Side-chain swaps in a minibinder against a Sporosarcina exonuclease-domain protein

Target, the single-stranded-DNA-specific exonuclease C-terminal domain-containing protein from Sporosarcina (possibly one domain of it): MFDYRGIRDPARWLPMIPDQAQFIAFSEEAIQHFAPFFKNIPIALIGRDELHPSFSIVLLDMPSAEEQLKQVMEKTLAGRVYLHLHVHDSMYFEKMPDRQQFGWYYSFLKKRETFDLHNQIDMLSKHKGWKKDVIKFMTKVFYELEFVTLENGKVTMLTSAGKRDLAEAPSYKKRQQQIKLEELLLYAPYQDLKKVFDSLRETEAVEEEKLWT

Starting binder, 72 residues: GLTKKEQDEIIFLYDKLNAFRKIAELQHYITYNKLGEGDRKALDKAFEKFQADVLDPLFIVLHKLLAILQLQ

Backbone model:
Amino acid sequence: MFDYRGIRDPARWLPMIPDQAQFIAFSEEAIQHFAPFFKNIPIALIGRDELHPSFSIVLLDMPSAEEQLKQVMEKTLAGRVYLHLHVHDSMYFEKMPDRQQFGWYYSFLKKRETFDLHNQIDMLSKHKGWKKDVIKFMTKVFYELEFVTLENGKVTMLTSAGKRDLAEAPSYKKRQQQIKLEELLLYAPYQDLKKVFDSLRETEAVEEEKLWT
Amino acid sequence: GLTKKEQDEIIFLYDKLNAFRKIAELQHYITYNKLGEGDRKALDKAFEKFQADVLDPLFIVLHKLLAILQLQ
Repeated sequence: MFDYRGIRDPARWLPMIPDQAQFIAFSEEAIQHFAPFFKNIPIALIGRDELHPSFSIVLLDMPSAEEQLKQVMEKTLAGRVYLHLHVHDSMYFEKMPDRQQFGWYYSFLKKRETFDLHNQIDMLSKHKGWKKDVIKFMTKVFYELEFVTLENGKVTMLTSAGKRDLAEAPSYKKRQQQIKLEELLLYAPYQDLKKVFDSLRETEAVEEEKLWT
Repeated sequence: GLTKKEQDEIIFLYDKLNAFRKIAELQHYITYNKLGEGDRKALDKAFEKFQADVLDPLFIVLHKLLAILQLQ
């Protein structure tokens, strides 16, 4: 495992990558981000492109789920792993909105019946000291739980909404997993990071060995 | 080859540099949230310059030392 998390300019670490390497993106954003640096160098998008099992891998960005990372590691057991781990929208320092933030926003929406999110998000953001992305995230969670409807940038509270756990919302689960992955992969000490990747490779090697015994 | 103590010292220094990077990113996050949009662009440009002029060169030096450990 080769840790390039700290070197942000690709021109500085690209010469260190062996010729038989494949550059892996977990997202389209990463392809767009790296395209200026990767003239004639192909980038493999997970789920679209085939991976070469014998090549070393360069992980350009963060996986969206541990399962994505496991899939890549399964398909590339023979190669070395180089970690860049670009993050487009980090959630690590912001974290998950706490129960009080969700509760206040729910009560705020209930009191208004309809809230013009598109035109008034700047005012709400300034008033509460919350980033607009946090307000949009909480709104999306409520939409997924059927607490609200969204139409033409307006949020309308549903009066018949049942009680549901926030963790039932796909967006809540996704954010929770992204924060966990940023902790585990971006901000972990070298030895802890190494243990993660050694464990993934060790588990797959054991499973492969069992197939032939 | 490197002794166990030398290997541990290199990893320690690398982890301290990663901690410094994390602190710099936290400072950028805190300051960014306090600023208006025009000042945010200036902050982003200053942070990019700091990354290029300070963090990247330091990581390149320490990476060369870690590469010796990773090939052992």

The site joins the target's N-terminal stretch, Met1 to Met16, with its residues Tyr92 to Glu94 and a region around its Tyr187 and Tyr190. Binder helix 1 mainly covers the latter two patches, while helix 2 follows the N-terminal stretch. Every structure and outcome here reflects a computed view of the interface, not a laboratory measurement.

Each mutant is compared with the reference, the best design so far, initially the starting binder. Residues belong to the binder unless identified as the target's.

1. Problem: True or false: Asp15Thr/Pro57Ile/Leu71Gln would boost affinity for the target. Solution: False; predicted affinity drops sharply. In the reference, Asp15 rests against target Pro189 and hydrogen-bonds to the backbone of target Tyr190, Pro57 meets target Arg12, and Leu71 only grazes the surface. The mutant cannot be placed reliably, so its contacts are unknown and no single swap can be blamed.

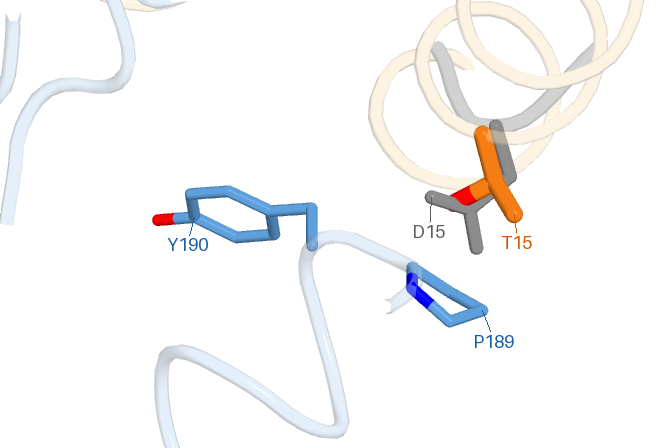
Asp15Thr beside target Pro189 and Tyr190, with the old side chain gray, the new one orange and target residues blue. These views use one predicted model apiece and draw its polar contacts as dashes; only those that persist from model to model count as bonds in the text.

2. Problem: Is Tyr14His/Lys22Val/Tyr29Thr harmful or helpful? Solution: Very harmful, by prediction, leaving no dependable binding arrangement. Tyr14 normally hydrogen-bonds to target Asp3, Lys22 lies against target Tyr92, Phe93 and Tyr187, and Tyr29 covers target Phe93 and Glu94. All three replacements are shorter and may fail to reach these partners.

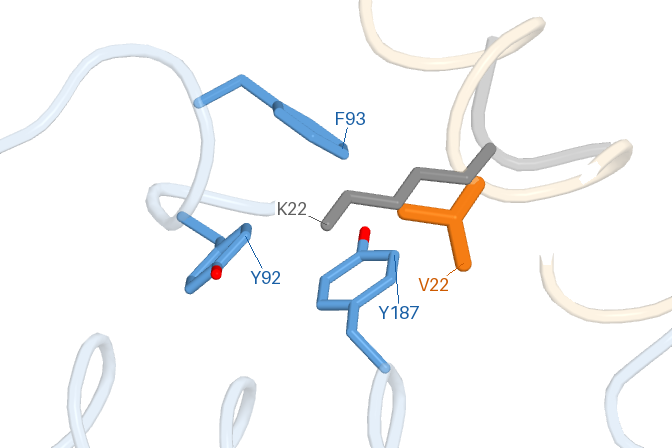
Lys22Val with target Tyr92, Phe93 and Tyr187.

3. Problem: Does Leu26Lys/Gln51Arg/Leu71Glu reduce binding? Solution: No, modelled binding holds, and the reference stays. Lys26 keeps leucine's contact with target Phe93, plausibly through its hydrocarbon stem. Arg51 loses a hydrogen bond to the backbone of target Gly6 but still leans on target Arg8, despite their like charges. Position 71 gives up only a glancing touch.

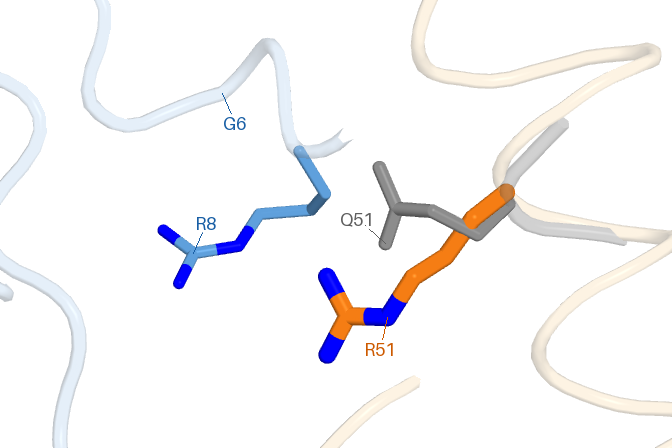
Gln51Arg near target Gly6 and Arg8.

4. Problem: Does Arg21Gln/Ala52Glu/Gln70Phe weaken or strengthen binding? Solution: It greatly weakens predicted binding, and the binder's placement becomes uncertain. The reference has hydrogen bonds from Arg21 to the backbone of target Leu186, from the Ala52 backbone to target Arg12, and from Gln70 to the target's Met1 backbone and Tyr190. A phenyl ring cannot replace glutamine's bonds, though either other swap may share the blame.

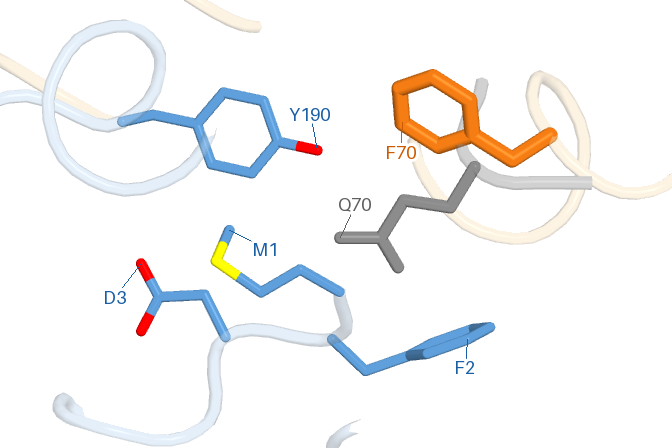
Gln70Phe, laid onto the reference pose, with target Met1, Phe2, Asp3 and Tyr190.

5. Problem: True or false: Lys22Arg/Gln51Arg/Gln70Glu would raise affinity. Solution: False; computed affinity stays level, and the swaps are not kept. Glu70 retains glutamine's hydrogen bonds and adds a salt bridge to target Lys194. Meanwhile, Arg22 loses the bond to target Tyr92, and Arg51 loses the one to target Gly6. Gains and losses may cancel, or each may matter little.

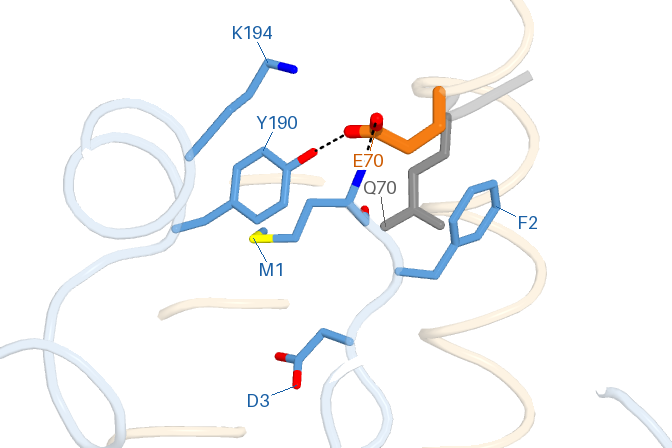
Gln70Glu among target Met1, Phe2, Tyr190 and Lys194.

6. Problem: Is Asp15Phe harmful or helpful? Solution: Severely harmful, apparently, with no trustworthy complex predicted. Aspartate can accept a hydrogen bond from the backbone of target Tyr190, whereas phenylalanine is bulky and nonpolar. This lone swap suggests that the spot needs a compact acceptor. Threonine in mutant 1 may also have suited it poorly.

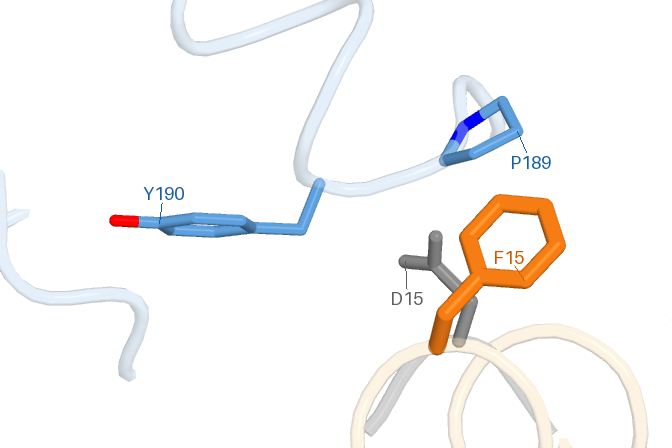
Asp15Phe next to target Pro189 and Tyr190.

7. Problem: Does Tyr29Arg/Asn33Ser/Phe59Met reduce binding? Solution: Yes, expected binding falls steeply. In the reference, Tyr29 lies over target Phe93 and Glu94, Asn33 touches target Lys131, and Phe59 covers target Gly6 and Ile7. Trading two flat rings for flexible chains could loosen both helices' hold, but the mutant yields no reliable geometry to confirm this.

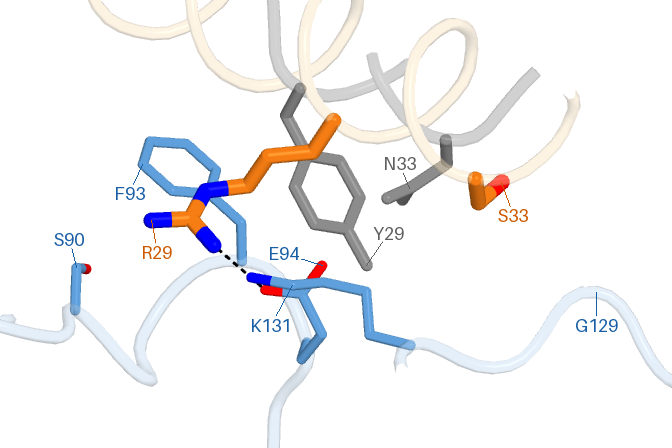
Tyr29Arg/Asn33Ser with target Phe93, Glu94 and Lys131.

8. Problem: Does Ile11Arg/Leu26Ile/Asp56Leu weaken or strengthen binding? Solution: It weakens modelled binding badly, and no convincing fit emerges. Beforehand, Ile11 sits against target Tyr190 and Gln191, Leu26 meets target Phe93, and Asp56 hydrogen-bonds to the target backbone at Arg8 and Asp9. The mutant introduces a long charged chain, alters branching and removes an acceptor all at once, so the cause cannot be singled out.

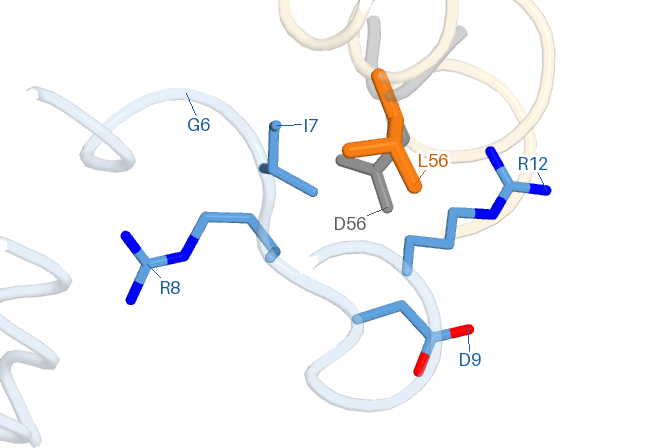
Asp56Leu, laid onto the reference pose, with target Ile7, Arg8, Asp9 and Arg12.

9. Problem: True or false: His63Ser would boost affinity. Solution: True, predicted affinity goes up, and this mutant becomes the reference. Histidine hydrogen-bonds to target Tyr4 and touches target Met16. Serine still touches that tyrosine but bonds to the backbone of target Asp3. Lys64 now meets target Met16, Ala67 meets target Phe2, and Asn18 bonds to the backbone of target Leu186, while Tyr14, Gln51 and Phe59 lose some contact. The smaller side chain may let helix 2 settle closer.

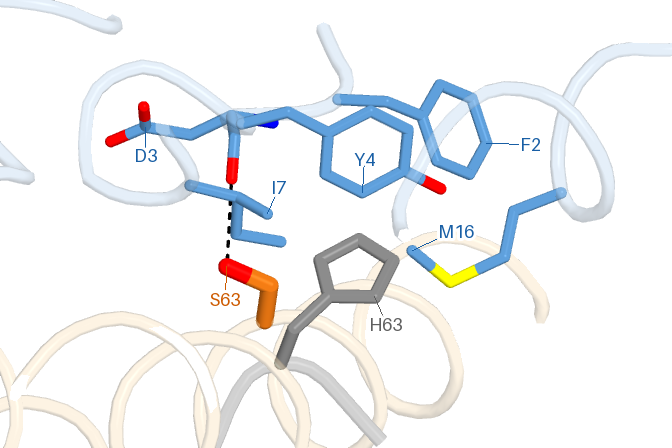
His63Ser among target Phe2, Asp3, Tyr4 and Met16.

10. Problem: Is Ile11Leu/Leu55Thr/Gln70Trp harmful or helpful? Solution: Very harmful, according to the prediction. Leu11 keeps target Tyr190 but loses target Gln191, and position 55 still only brushes target Gly6. Trp70 preserves glutamine's hydrogen bonds and presses against target Tyr190 and Lys194. Elsewhere, Asn18 and Asp56 lose bonds to the backbone of target Leu186 and Asp9, respectively. The large ring may shift the binder, but these contacts hardly explain so large a fall.

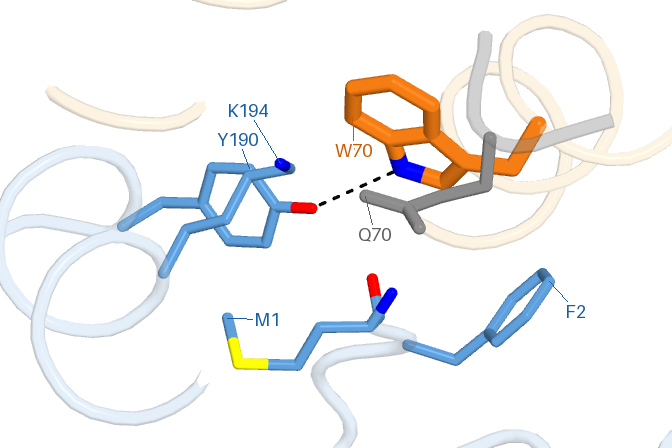
Gln70Trp with target Met1, Phe2, Tyr190 and Lys194.

11. Problem: Does Leu66Glu reduce binding? Solution: No, computed binding holds, and the reference is unchanged. Glutamate keeps leucine's packing against target Tyr190 and adds a hydrogen bond to it. However, Ile11 slips off that tyrosine and Asp15 off target Pro189, among other small rearrangements, which may offset the new bond.

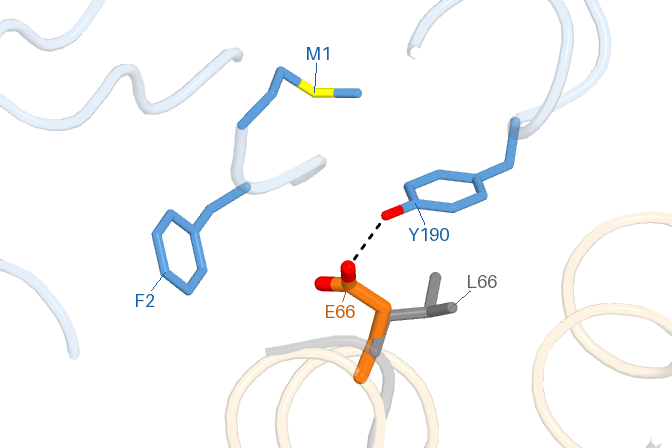
Leu66Glu near target Met1, Phe2 and Tyr190.

12. Problem: Does Tyr14Met/Arg21Glu/Ala67Leu weaken or strengthen binding? Solution: It sharply weakens predicted binding, leaving the complex ill-defined. Arg21 sits near the like charge of target Arg5, so glutamate looks attractive, yet it cannot donate arginine's hydrogen bond to the backbone of target Leu186. Met14 also lacks the hydroxyl for bonding to target Asp3, and Leu67 may crowd target Phe2, which alanine already touches. Any of these could contribute.

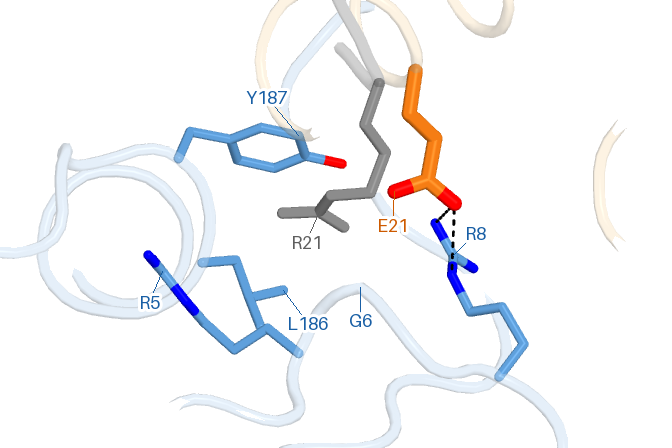
Arg21Glu with target Arg5, Leu186 and Tyr187.

13. Problem: True or false: Tyr29Phe would increase affinity. Solution: False; expected affinity stays level, and tyrosine is retained. Phenylalanine loses the hydrogen bond to target Glu94 but still lies against target Phe93 and Glu94. The hydroxyl therefore seems dispensable, and whatever this position contributes probably comes from the ring.

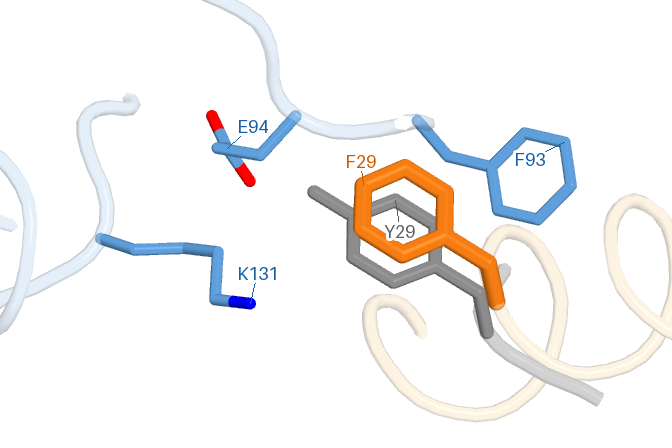
Tyr29Phe beside target Phe93, Glu94 and Lys131.

14. Problem: Is Asp56Leu alone harmful or helpful? Solution: Neither, apparently; predicted binding is similar, and aspartate stays. Leucine gives up the bonds to the target backbone at Arg8 and Asp9 and touches only target Ile7, where nonpolar packing may compensate. The fall in mutant 8 thus more likely involves Ile11Arg, Leu26Ile or the combination, although the reference has since changed.

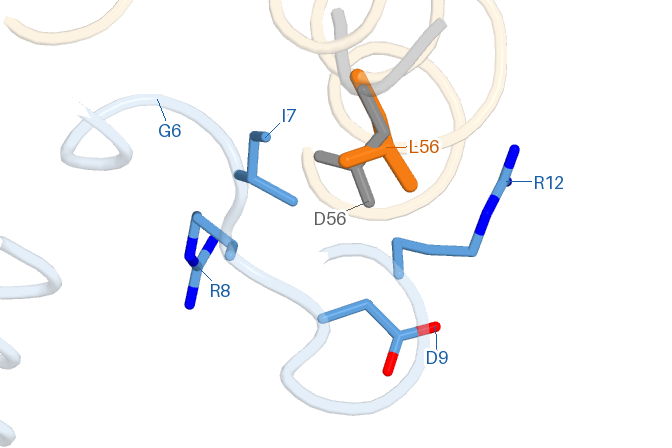
Asp56Leu with target Ile7, Arg8, Asp9 and Arg12.

15. Problem: Does Ala52Leu reduce binding? Solution: No, it increases modelled binding and joins His63Ser in the new reference. The backbone at position 52 keeps its hydrogen bond to target Arg12, and the longer side chain now reaches target Arg8. Covering that arginine's hydrocarbon stem plausibly outweighs the loss of Asn18's bond to target Leu186.

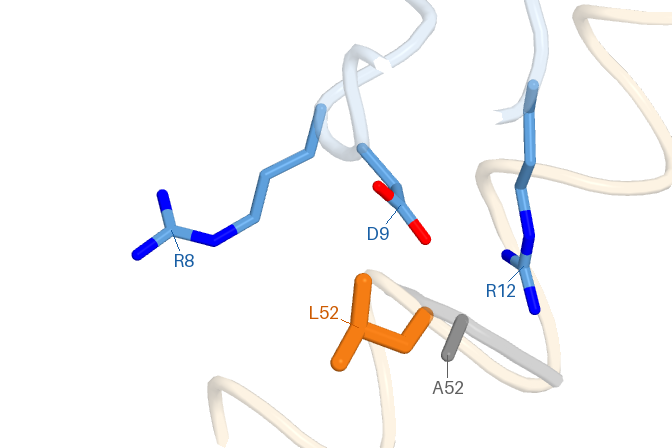
Ala52Leu near target Arg8, Asp9 and Arg12.

16. Problem: Does Leu13Gln/Leu69Ile/Gln70Glu weaken or strengthen binding? Solution: It strengthens predicted binding, and all three swaps are kept. Glu70 holds on to target Met1 and Phe2 while exchanging a hydrogen bond to target Tyr190 for a salt bridge with target Lys194. Tyr14 gains a bond to target Arg5, and Asn18 regains its bond to target Leu186. Positions 13 and 69 make no lasting target contact before or after. The salt bridge is a tempting explanation, but mutant 5 has it without a net gain, so credit belongs to the set.

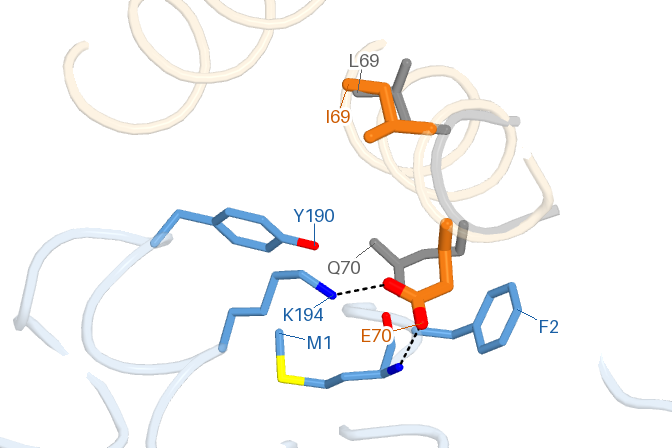
Gln70Glu/Leu69Ile with target Met1, Phe2, Tyr190 and Lys194.

The best design overall, Leu13Gln/Ala52Leu/His63Ser/Leu69Ile/Gln70Glu, is predicted to bind far better than the start: GLTKKEQDEIIFQYDKLNAFRKIAELQHYITYNKLGEGDRKALDKAFEKFQLDVLDPLFIVLSKLLAIIELQ

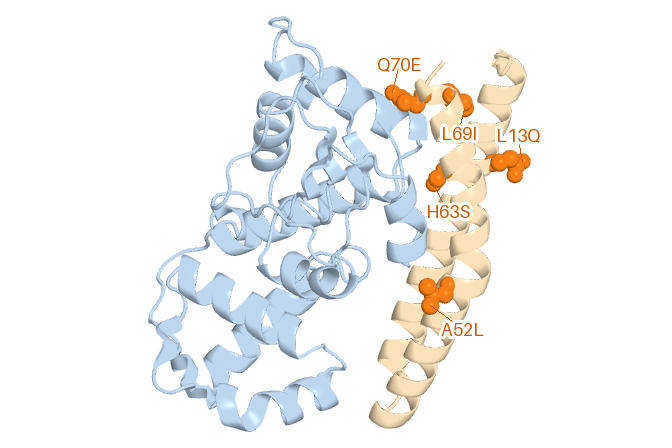
The final complex, with the target pale blue, the binder pale orange and side chains that differ from the start as orange spheres.

The predictions favor a binder that pairs polar side chains with this target's exposed backbone and covers its aromatic rings. On helix 1, the clearest preference is a compact acceptor, aspartate, at position 15. Nonpolar Ile11, hydrogen-bonding Tyr14 and Arg21, a long basic chain at 22 and a ring at 29 also appear to carry the interface, though that evidence comes mostly from combined swaps. On helix 2, the predictions favor small, polar serine at 63, leucine at 52 against target Arg8 and, less certainly, glutamate at 70 beside target Lys194. Lysine at 26, arginine at 51, leucine at 56 and glutamate at 66 are tolerated without benefit. The predictions argue against a bulky nonpolar residue at 15 and, more tentatively, against aromatics at 70, arginine at 11 or shortening several of helix 1's contacting side chains together.